Researcher: The target is a UPF0175 family protein from a Candidatus Woesearchaeota archaeon.

Target sequence: MILNPDMTERISIRISSDMKEELKNYAKDKKLGQTSEAARKLLLIGLEDWSKERAVDLLSKGVITLSRAAEIAKISIWEFSDIIKQRGIVWIRKDKSFKDDLKFRF

Starting minibinder: SEKKKKSLLKFIYTQALLGGIDIEEVIEEMGPAFKRFGLNPKAMPKTKDDAEKELEALIKAGKAAKKQ

Computed backbone of the complex, before any changes:
């Protein structure tokens, strides 16, 4: 399968009237012309947050390296390490090799 | 950049201590990288307890910055 970044797809969802009103408020606050733009922006934010949270979870469980976690989070290893640092997460464990994190970046 | 690599190396060092890896093993595994970037292991935390204190200070600083 080849993904063209210029290709767009459509999804249709049914939302509550309360949620639609919140989308209108968001669009007005962010000076977006349409509620569809508000919805798309909020979906992007949610997907980015989900990707970061998944990367953090996998790293904390010891199943991936720091480098791989940064790739999953779709941010630089420097930005990702700041997140880990701020959250106080310890990912290096006695029963797992940390050499892979050293070898790849240094 | 070299500055970012130095910062990441120091972070990994501290994390290895927090994770319970013996300081002798940490120095052995990371020594070549420290030498390459001109870093001194003596400037680093020497015990897990010191690394824990450093981590706690980092978290407090992050929380204070968010309130500001």
């Amino acid at each position: 399968m080849i993904l063209n970044p210029d290709m767009t797809e459509r999804i249709s969802i049914r939302i509550s009237s309360d949620m639609k009103e919140e989308l209108k408020n968001y669009a007005k606050d962010k000076k977006l012309g349409q509620t569809s733009e508000a919805a798309r922006k909020l979906l992007l934010i949610g997907l980015e947050d989900w990707s970061k949270e998944r990367a953090v979870d996998l790293l904390s469980k010891g199943v991936i390296t720091l480098s791989r976690a940064a790739e999953i989070a779709k941010i630089s290893i420097w930005e990702f390490s700041d997140i880990i640092k701020q959250r106080g997460i310890v990912w290096i464990r006695k029963d797992k090799s940390f050499k892979d994190d050293l070898k790849f970046r240094f | 950049s070299e500055k970012k690599k130095k910062s990441l190396l120091k972070f990994i060092y501290t994390q290895a201590l927090l994770g319970g890896i013996d300081i002798e093993e940490v120095i052995e595994e990371m020594g070549p990288a420290f030498k390459r970037f001109g870093l001194n292991p003596k400037a680093m935390p020497k015990t897990k307890d010191d690394a824990e204190k450093e981590l706690e200070a980092l978290i407090k600083a992050g929380k204070a910055a968010k309130k500001q």

All structures and binding outcomes here are computed predictions, not measurements.

The first step makes R36Q and G62A in the binder. I need something at least as good as the reference, meaning the best design so far. Does this variant clear that bar?

Modeller: Yes, it roughly matches it in predicted binding. Neither the starting design nor the variant has a reliable placement on the target, so there are no contacts to compare. The starting design remains the reference.

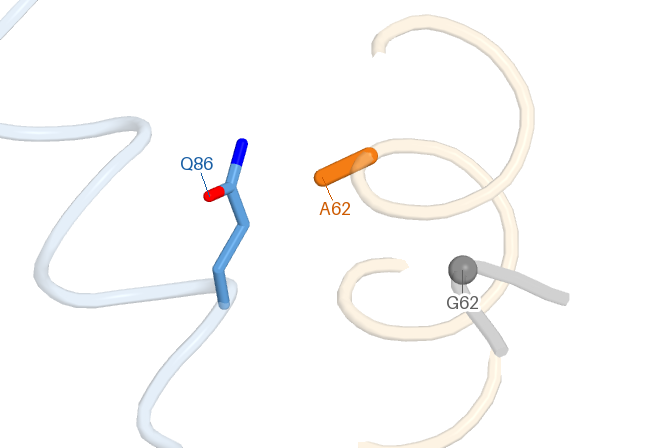
G62A near target Gln86, with the old binder laid onto the new pose; close-ups show the old side chain in gray, the new one in orange and target residues in blue. Dashes in these pictures mark polar contacts in a single prediction; only those that persist from model to model count as bonds in the text.

Researcher: Do I21Y and F37N give better affinity than the reference has?

Modeller: Yes, better predicted affinity, and the binder now takes a definite pose. Its loop residue Tyr21 lies against target Ile92, Arg93, Lys94 and Phe98 and hydrogen-bonds to the backbone of Lys96. Asn37, in helix 2, only grazes target Phe106. The contacts point toward the tyrosine, though this step cannot separate the mutations. Both carry forward.

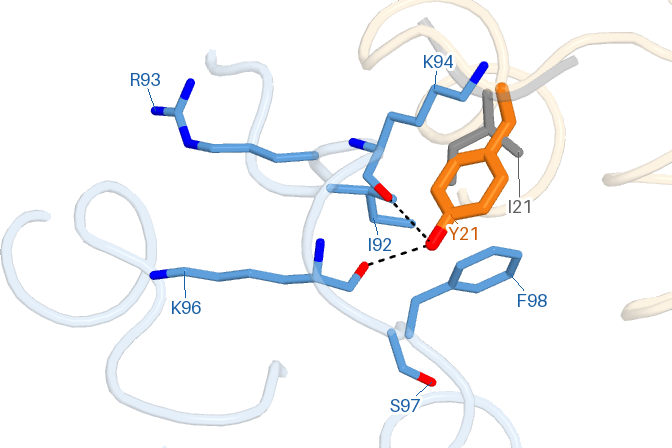
I21Y among target Ile92, Arg93, Lys94, Lys96 and Phe98.

Researcher: Explain briefly how A33K with N37P changes binding.

Modeller: The pair erodes predicted binding. Ala33 and Asn37 each skim target Phe106; Lys33 instead meets target Leu102 and hydrogen-bonds to its backbone, while Pro37 makes no lasting contact. Helix 1 changes partners too: binder Leu8 and Ile12 leave Phe106 for target Phe104 and Leu102 respectively, and binder Lys5 trades a hydrogen bond to the target's Arg105 backbone for contact with Phe106. That rearrangement, or proline straining helix 2, may be the cost.

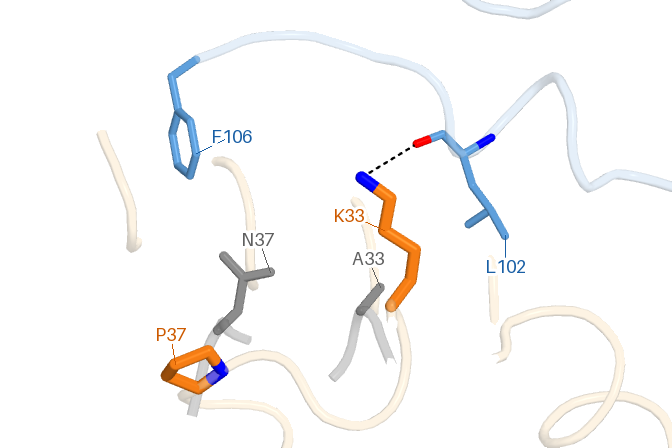
A33K and N37P with target Leu102 and Phe106.

Researcher: Is the A43E variant at least as good as the reference?

Modeller: Yes, it is predicted to be about level. Neither alanine nor glutamate at this loop position keeps in touch with the target, which probably explains the indifference. The mutation is not kept.

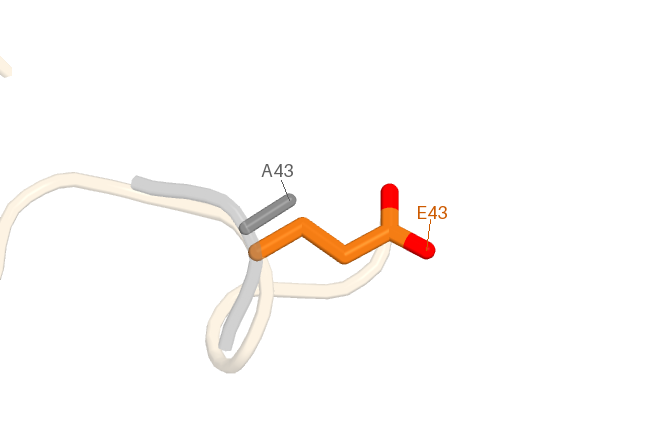
A43E, with no target residue close enough to draw.

Researcher: Does L8F improve affinity over the reference?

Modeller: No, modelled affinity is poorer. Leu8, in helix 1, nestles among target Leu66, Ile77, Trp78 and Phe106, and with phenylalanine the pose becomes uncertain. Both side chains are hydrophobic, so the bigger, rigid ring probably fits this patch less well.

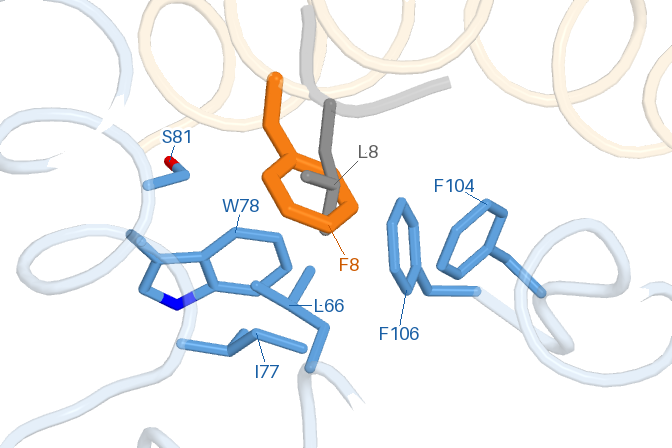
L8F among target Leu66, Ile77, Trp78 and Phe106.

Researcher: What do Q15E and Y21M together do to binding?

Modeller: They erode predicted binding severely, leaving no dependable pose. In the reference, binder Gln15 hydrogen-bonds to the backbone of target Ile89 and Trp91 and rests along Val90, Trp91 and Ile92. Glutamate brings a charge and lacks the amide's hydrogen-bond donor, while methionine lacks the ring and hydroxyl of Tyr21. Either change could be responsible.

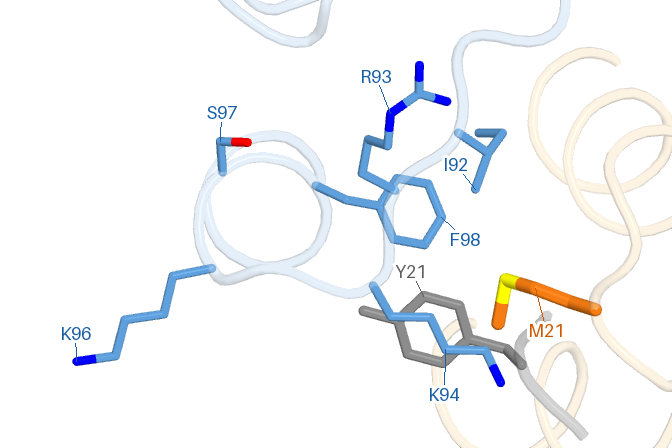
Y21M beside target Ile92, Arg93, Lys94, Lys96 and Phe98.

Researcher: Does I12R meet the standard the reference sets?

Modeller: No, it is predicted to fall far short. Binder Ile12 sits against the rings of target Trp91, Phe98 and Phe106, and the arginine variant cannot be placed with confidence. A long, charged side chain likely suits this hydrophobic cluster poorly.

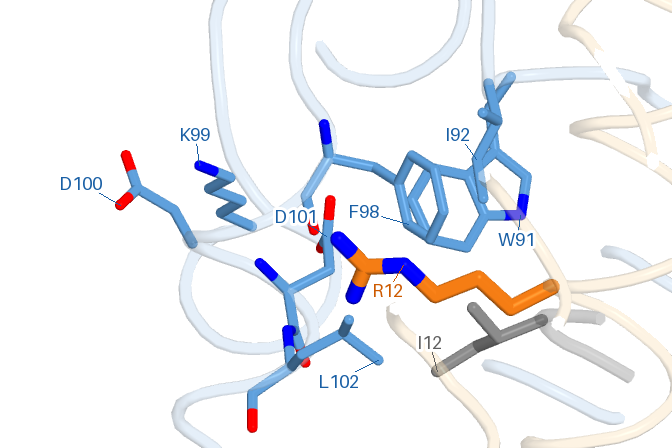
I12R laid onto the earlier design's pose, near target Trp91, Phe98 and Leu102.

Researcher: Is affinity better with L9V?

Modeller: No, computed affinity is poorer. Binder Leu9 leans on target Phe106, whereas the valine variant has no clear binding mode. Valine may be too short to reach the ring, and its branching near the backbone is also less favorable in a helix.

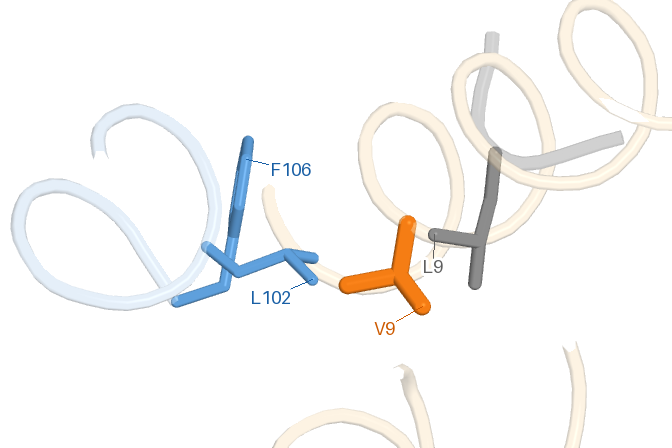
L9V near target Leu102 and Phe106.

Researcher: How do A16Y and I59N affect binding?

Modeller: They sharply weaken predicted binding. In the reference, binder Ala16 fits against target Ile92 and Phe98, and Ile59 in helix 3 touches target Gly88. The variant has no trustworthy pose. Tyrosine may crowd a small space, or asparagine may give up useful nonpolar contact; their effects cannot be separated.

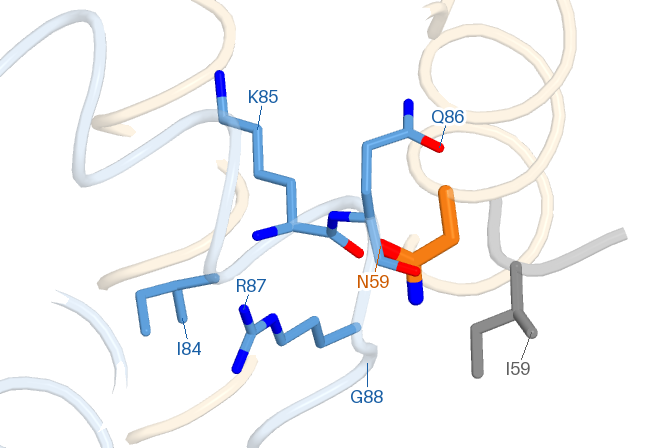
I59N laid onto the earlier design's pose, beside target Ile84 through Gly88.

Researcher: I need to match the reference at least. Does Y21A manage that?

Modeller: No, it falls short in the predictions, and the pose is no longer well defined. A methyl group can replace neither the tyrosine's spread over target Ile92, Arg93, Lys94 and Phe98 nor its hydrogen bond to the Lys96 backbone. As a lone mutation, this supports a contribution from Tyr21 itself.

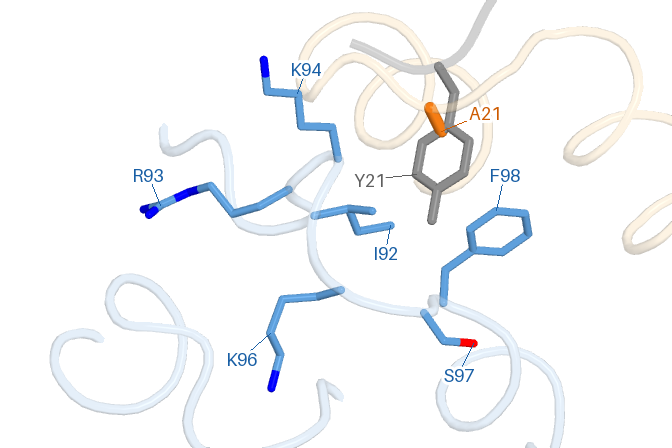
Y21A with target Ile92, Arg93, Lys94, Lys96 and Phe98.

Researcher: Do A16G and G62D raise affinity?

Modeller: No, expected affinity is poorer, and the binder's placement is uncertain. Gly16 removes the methyl that meets target Ile92 and Phe98 and may loosen helix 1. Binder Gly62 has no regular partner on the target, but an aspartate there could still share the blame.

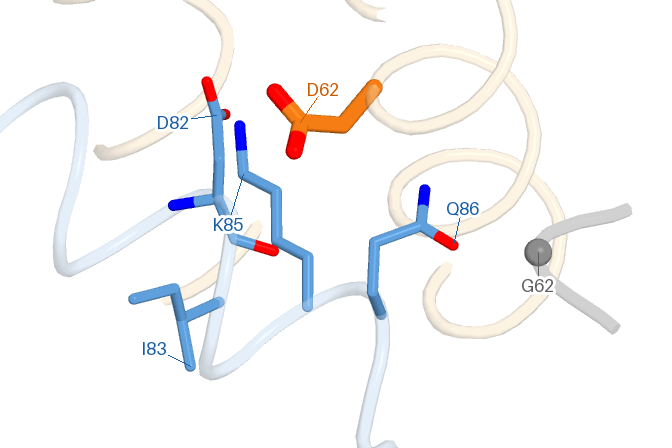
G62D laid onto the earlier design's pose, near target Asp82, Ile83, Lys85 and Gln86.

Researcher: How does I59V change binding?

Modeller: It boosts predicted binding. Binder Ile59 presses against target Gly88, while the smaller valine only brushes the stretch from Lys85 to Gly88. These lighter contacts do not explain the gain. Val59 joins the reference.

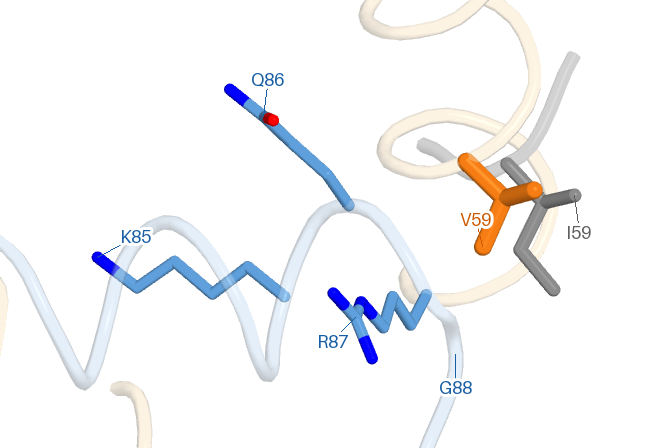
I59V beside target Lys85, Gln86, Arg87 and Gly88.

Researcher: Does K4L hold up against this new reference?

Modeller: No, its predicted binding falls far below it. Binder Lys4 lies along target Trp78, and with leucine no convincing pose emerges. Lysine offers both a hydrocarbon stem and a positive tip, and the charge may matter beside an aromatic ring and the target's nearby Asp82.

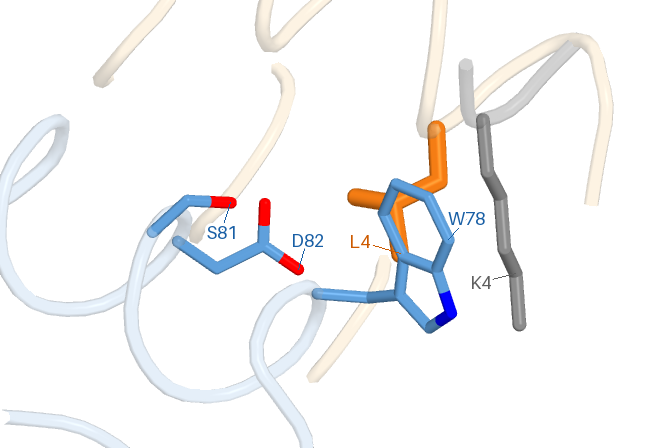
K4L laid onto the earlier design's pose, with target Trp78, Ser81 and Asp82.

Researcher: Do Q15N and L58I give better affinity than the reference?

Modeller: Yes, better modelled affinity. Binder Asn15 keeps the glutamine's contacts along target Val90 to Ile92 and its hydrogen bonds to the Ile89 and Trp91 backbone. It gives up a further bond to Trp91 and gains one to the Ile92 backbone. In helix 3, Ile58 reaches target Lys85, where Leu58 has no persistent contact. Relative to the reference, binder Ala16 also picks up target Ile92, and Tyr21 picks up Arg93. The shorter amide may fit this target loop more closely, but neither mutation is tested alone. Both are kept.

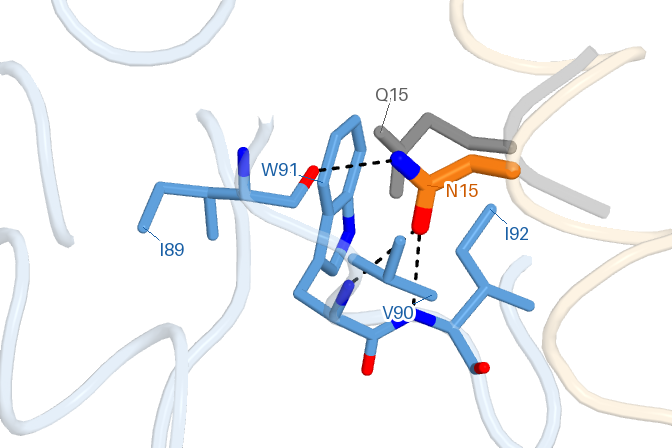
Q15N along target Ile89, Val90, Trp91 and Ile92.

Researcher: Briefly, what does G19I do to binding?

Modeller: It greatly erodes predicted binding. The backbone of Gly19, in helix 1, hydrogen-bonds to that of target Lys94. Ile19 touches target Val90, Arg93 and Lys94 but loses that bond. Binder Ala16 also parts from target Ile92, and Leu18 from Val90. A new hydrogen bond from binder Tyr21 to the Arg93 backbone, and contact between binder Val26 and target Phe98, apparently do not compensate.

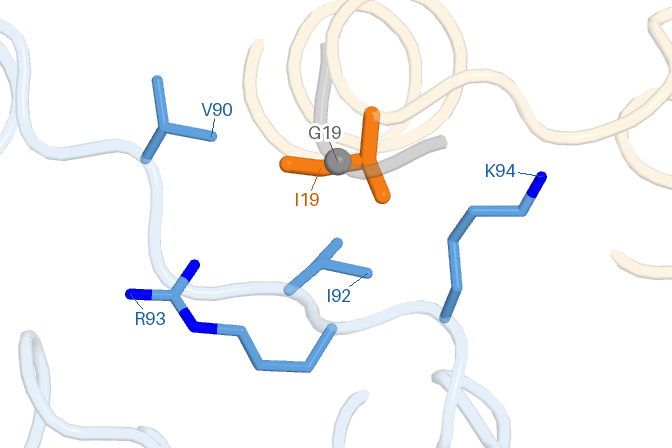
G19I near target Val90, Ile92, Arg93 and Lys94.

Researcher: Does G19K clear the bar set by the reference?

Modeller: No, it is predicted to miss by a wide margin. Lys19 meets target Val90 and binder Tyr21 bonds to the Arg93 backbone, but the Lys94 bond disappears again. Binder Leu8 also loses target Ile77, and Ala16 loses Ile92. Since such different side chains fare alike, the close backbone approach probably depends on glycine's small size or flexibility.

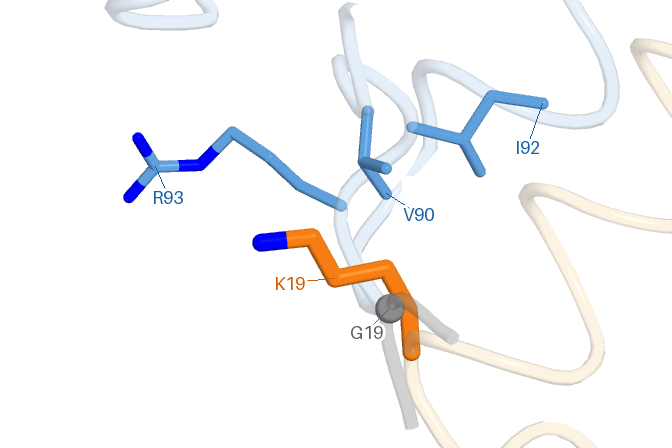
G19K near target Val90, Ile92 and Arg93.

Researcher: Does A33L give the binder better affinity?

Modeller: Yes, better predicted affinity. Where Ala33 only skims target Phe106, Leu33 settles against target Leu102, plausibly extending the hydrophobic interface. Lysine here also reaches Leu102, but it brings a charge and comes paired with Pro37, which may account for that variant's different result. Leu33 is kept.

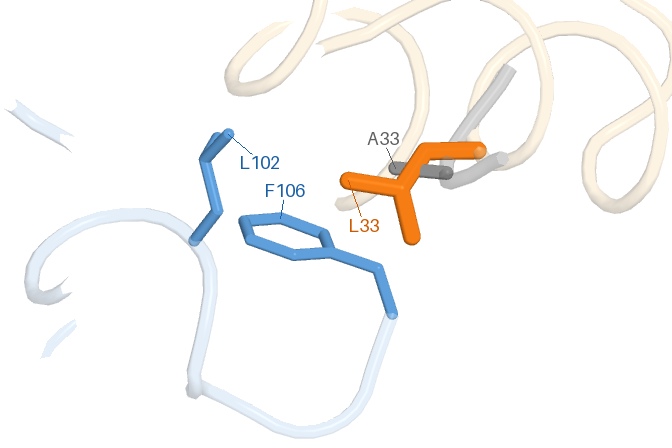
A33L with target Leu102 and Phe106.

Researcher: Which design is best overall?

Modeller: The one carrying Q15N, I21Y, A33L, F37N, L58I and I59V. It is predicted to bind far better than the start, with a confidently modelled interface.

Final sequence: SEKKKKSLLKFIYTNALLGGYDIEEVIEEMGPLFKRNGLNPKAMPKTKDDAEKELEAIVKAGKAAKKQ

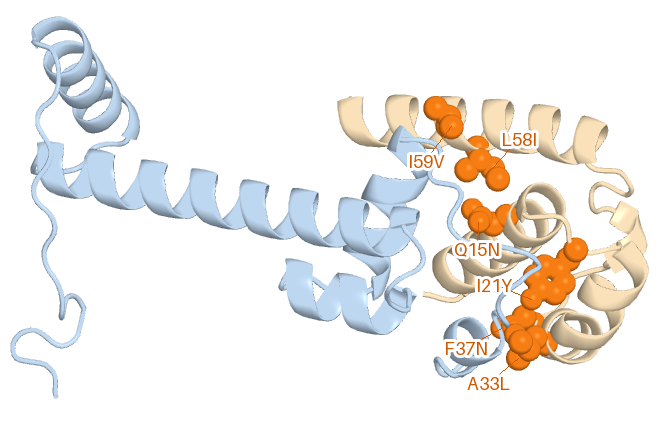
The final complex, with the target in pale blue, the binder in pale orange and side chains that differ from the start as orange spheres.

Researcher: What does this target want from a binder?

Modeller: The predictions favor a hydrophobic face on helix 1. Binder Leu8, Leu9, Phe11 and Ile12 together cover target Leu66, Trp78, Ile84, Trp91, Phe98, Leu102 and Phe106. Beside them, position 4 favors lysine, which lies on Trp78 and forms a salt bridge with target Asp82.

Along the target loop from Ile89 to Phe98, they favor close fit and hydrogen bonds to the backbone: a neutral amide at binder position 15, a small alanine at 16, glycine at 19 and tyrosine at 21. In helix 2, leucine at 33 joins Met30 against target Leu102, while binder Glu29 forms a salt bridge with target Lys99. In helix 3, Ile58 meets target Lys85, and valine is preferred to isoleucine at 59 for reasons that remain unclear. The roles of Phe11, Glu29 and Met30 rest on modelled contacts alone.

The predictions argue against phenylalanine at 8, valine at 9, arginine at 12, leucine at 4, bulky side chains at 19 and trimming Tyr21 to alanine. They favor adding nonpolar contact where it leaves the existing packing and backbone hydrogen bonds intact.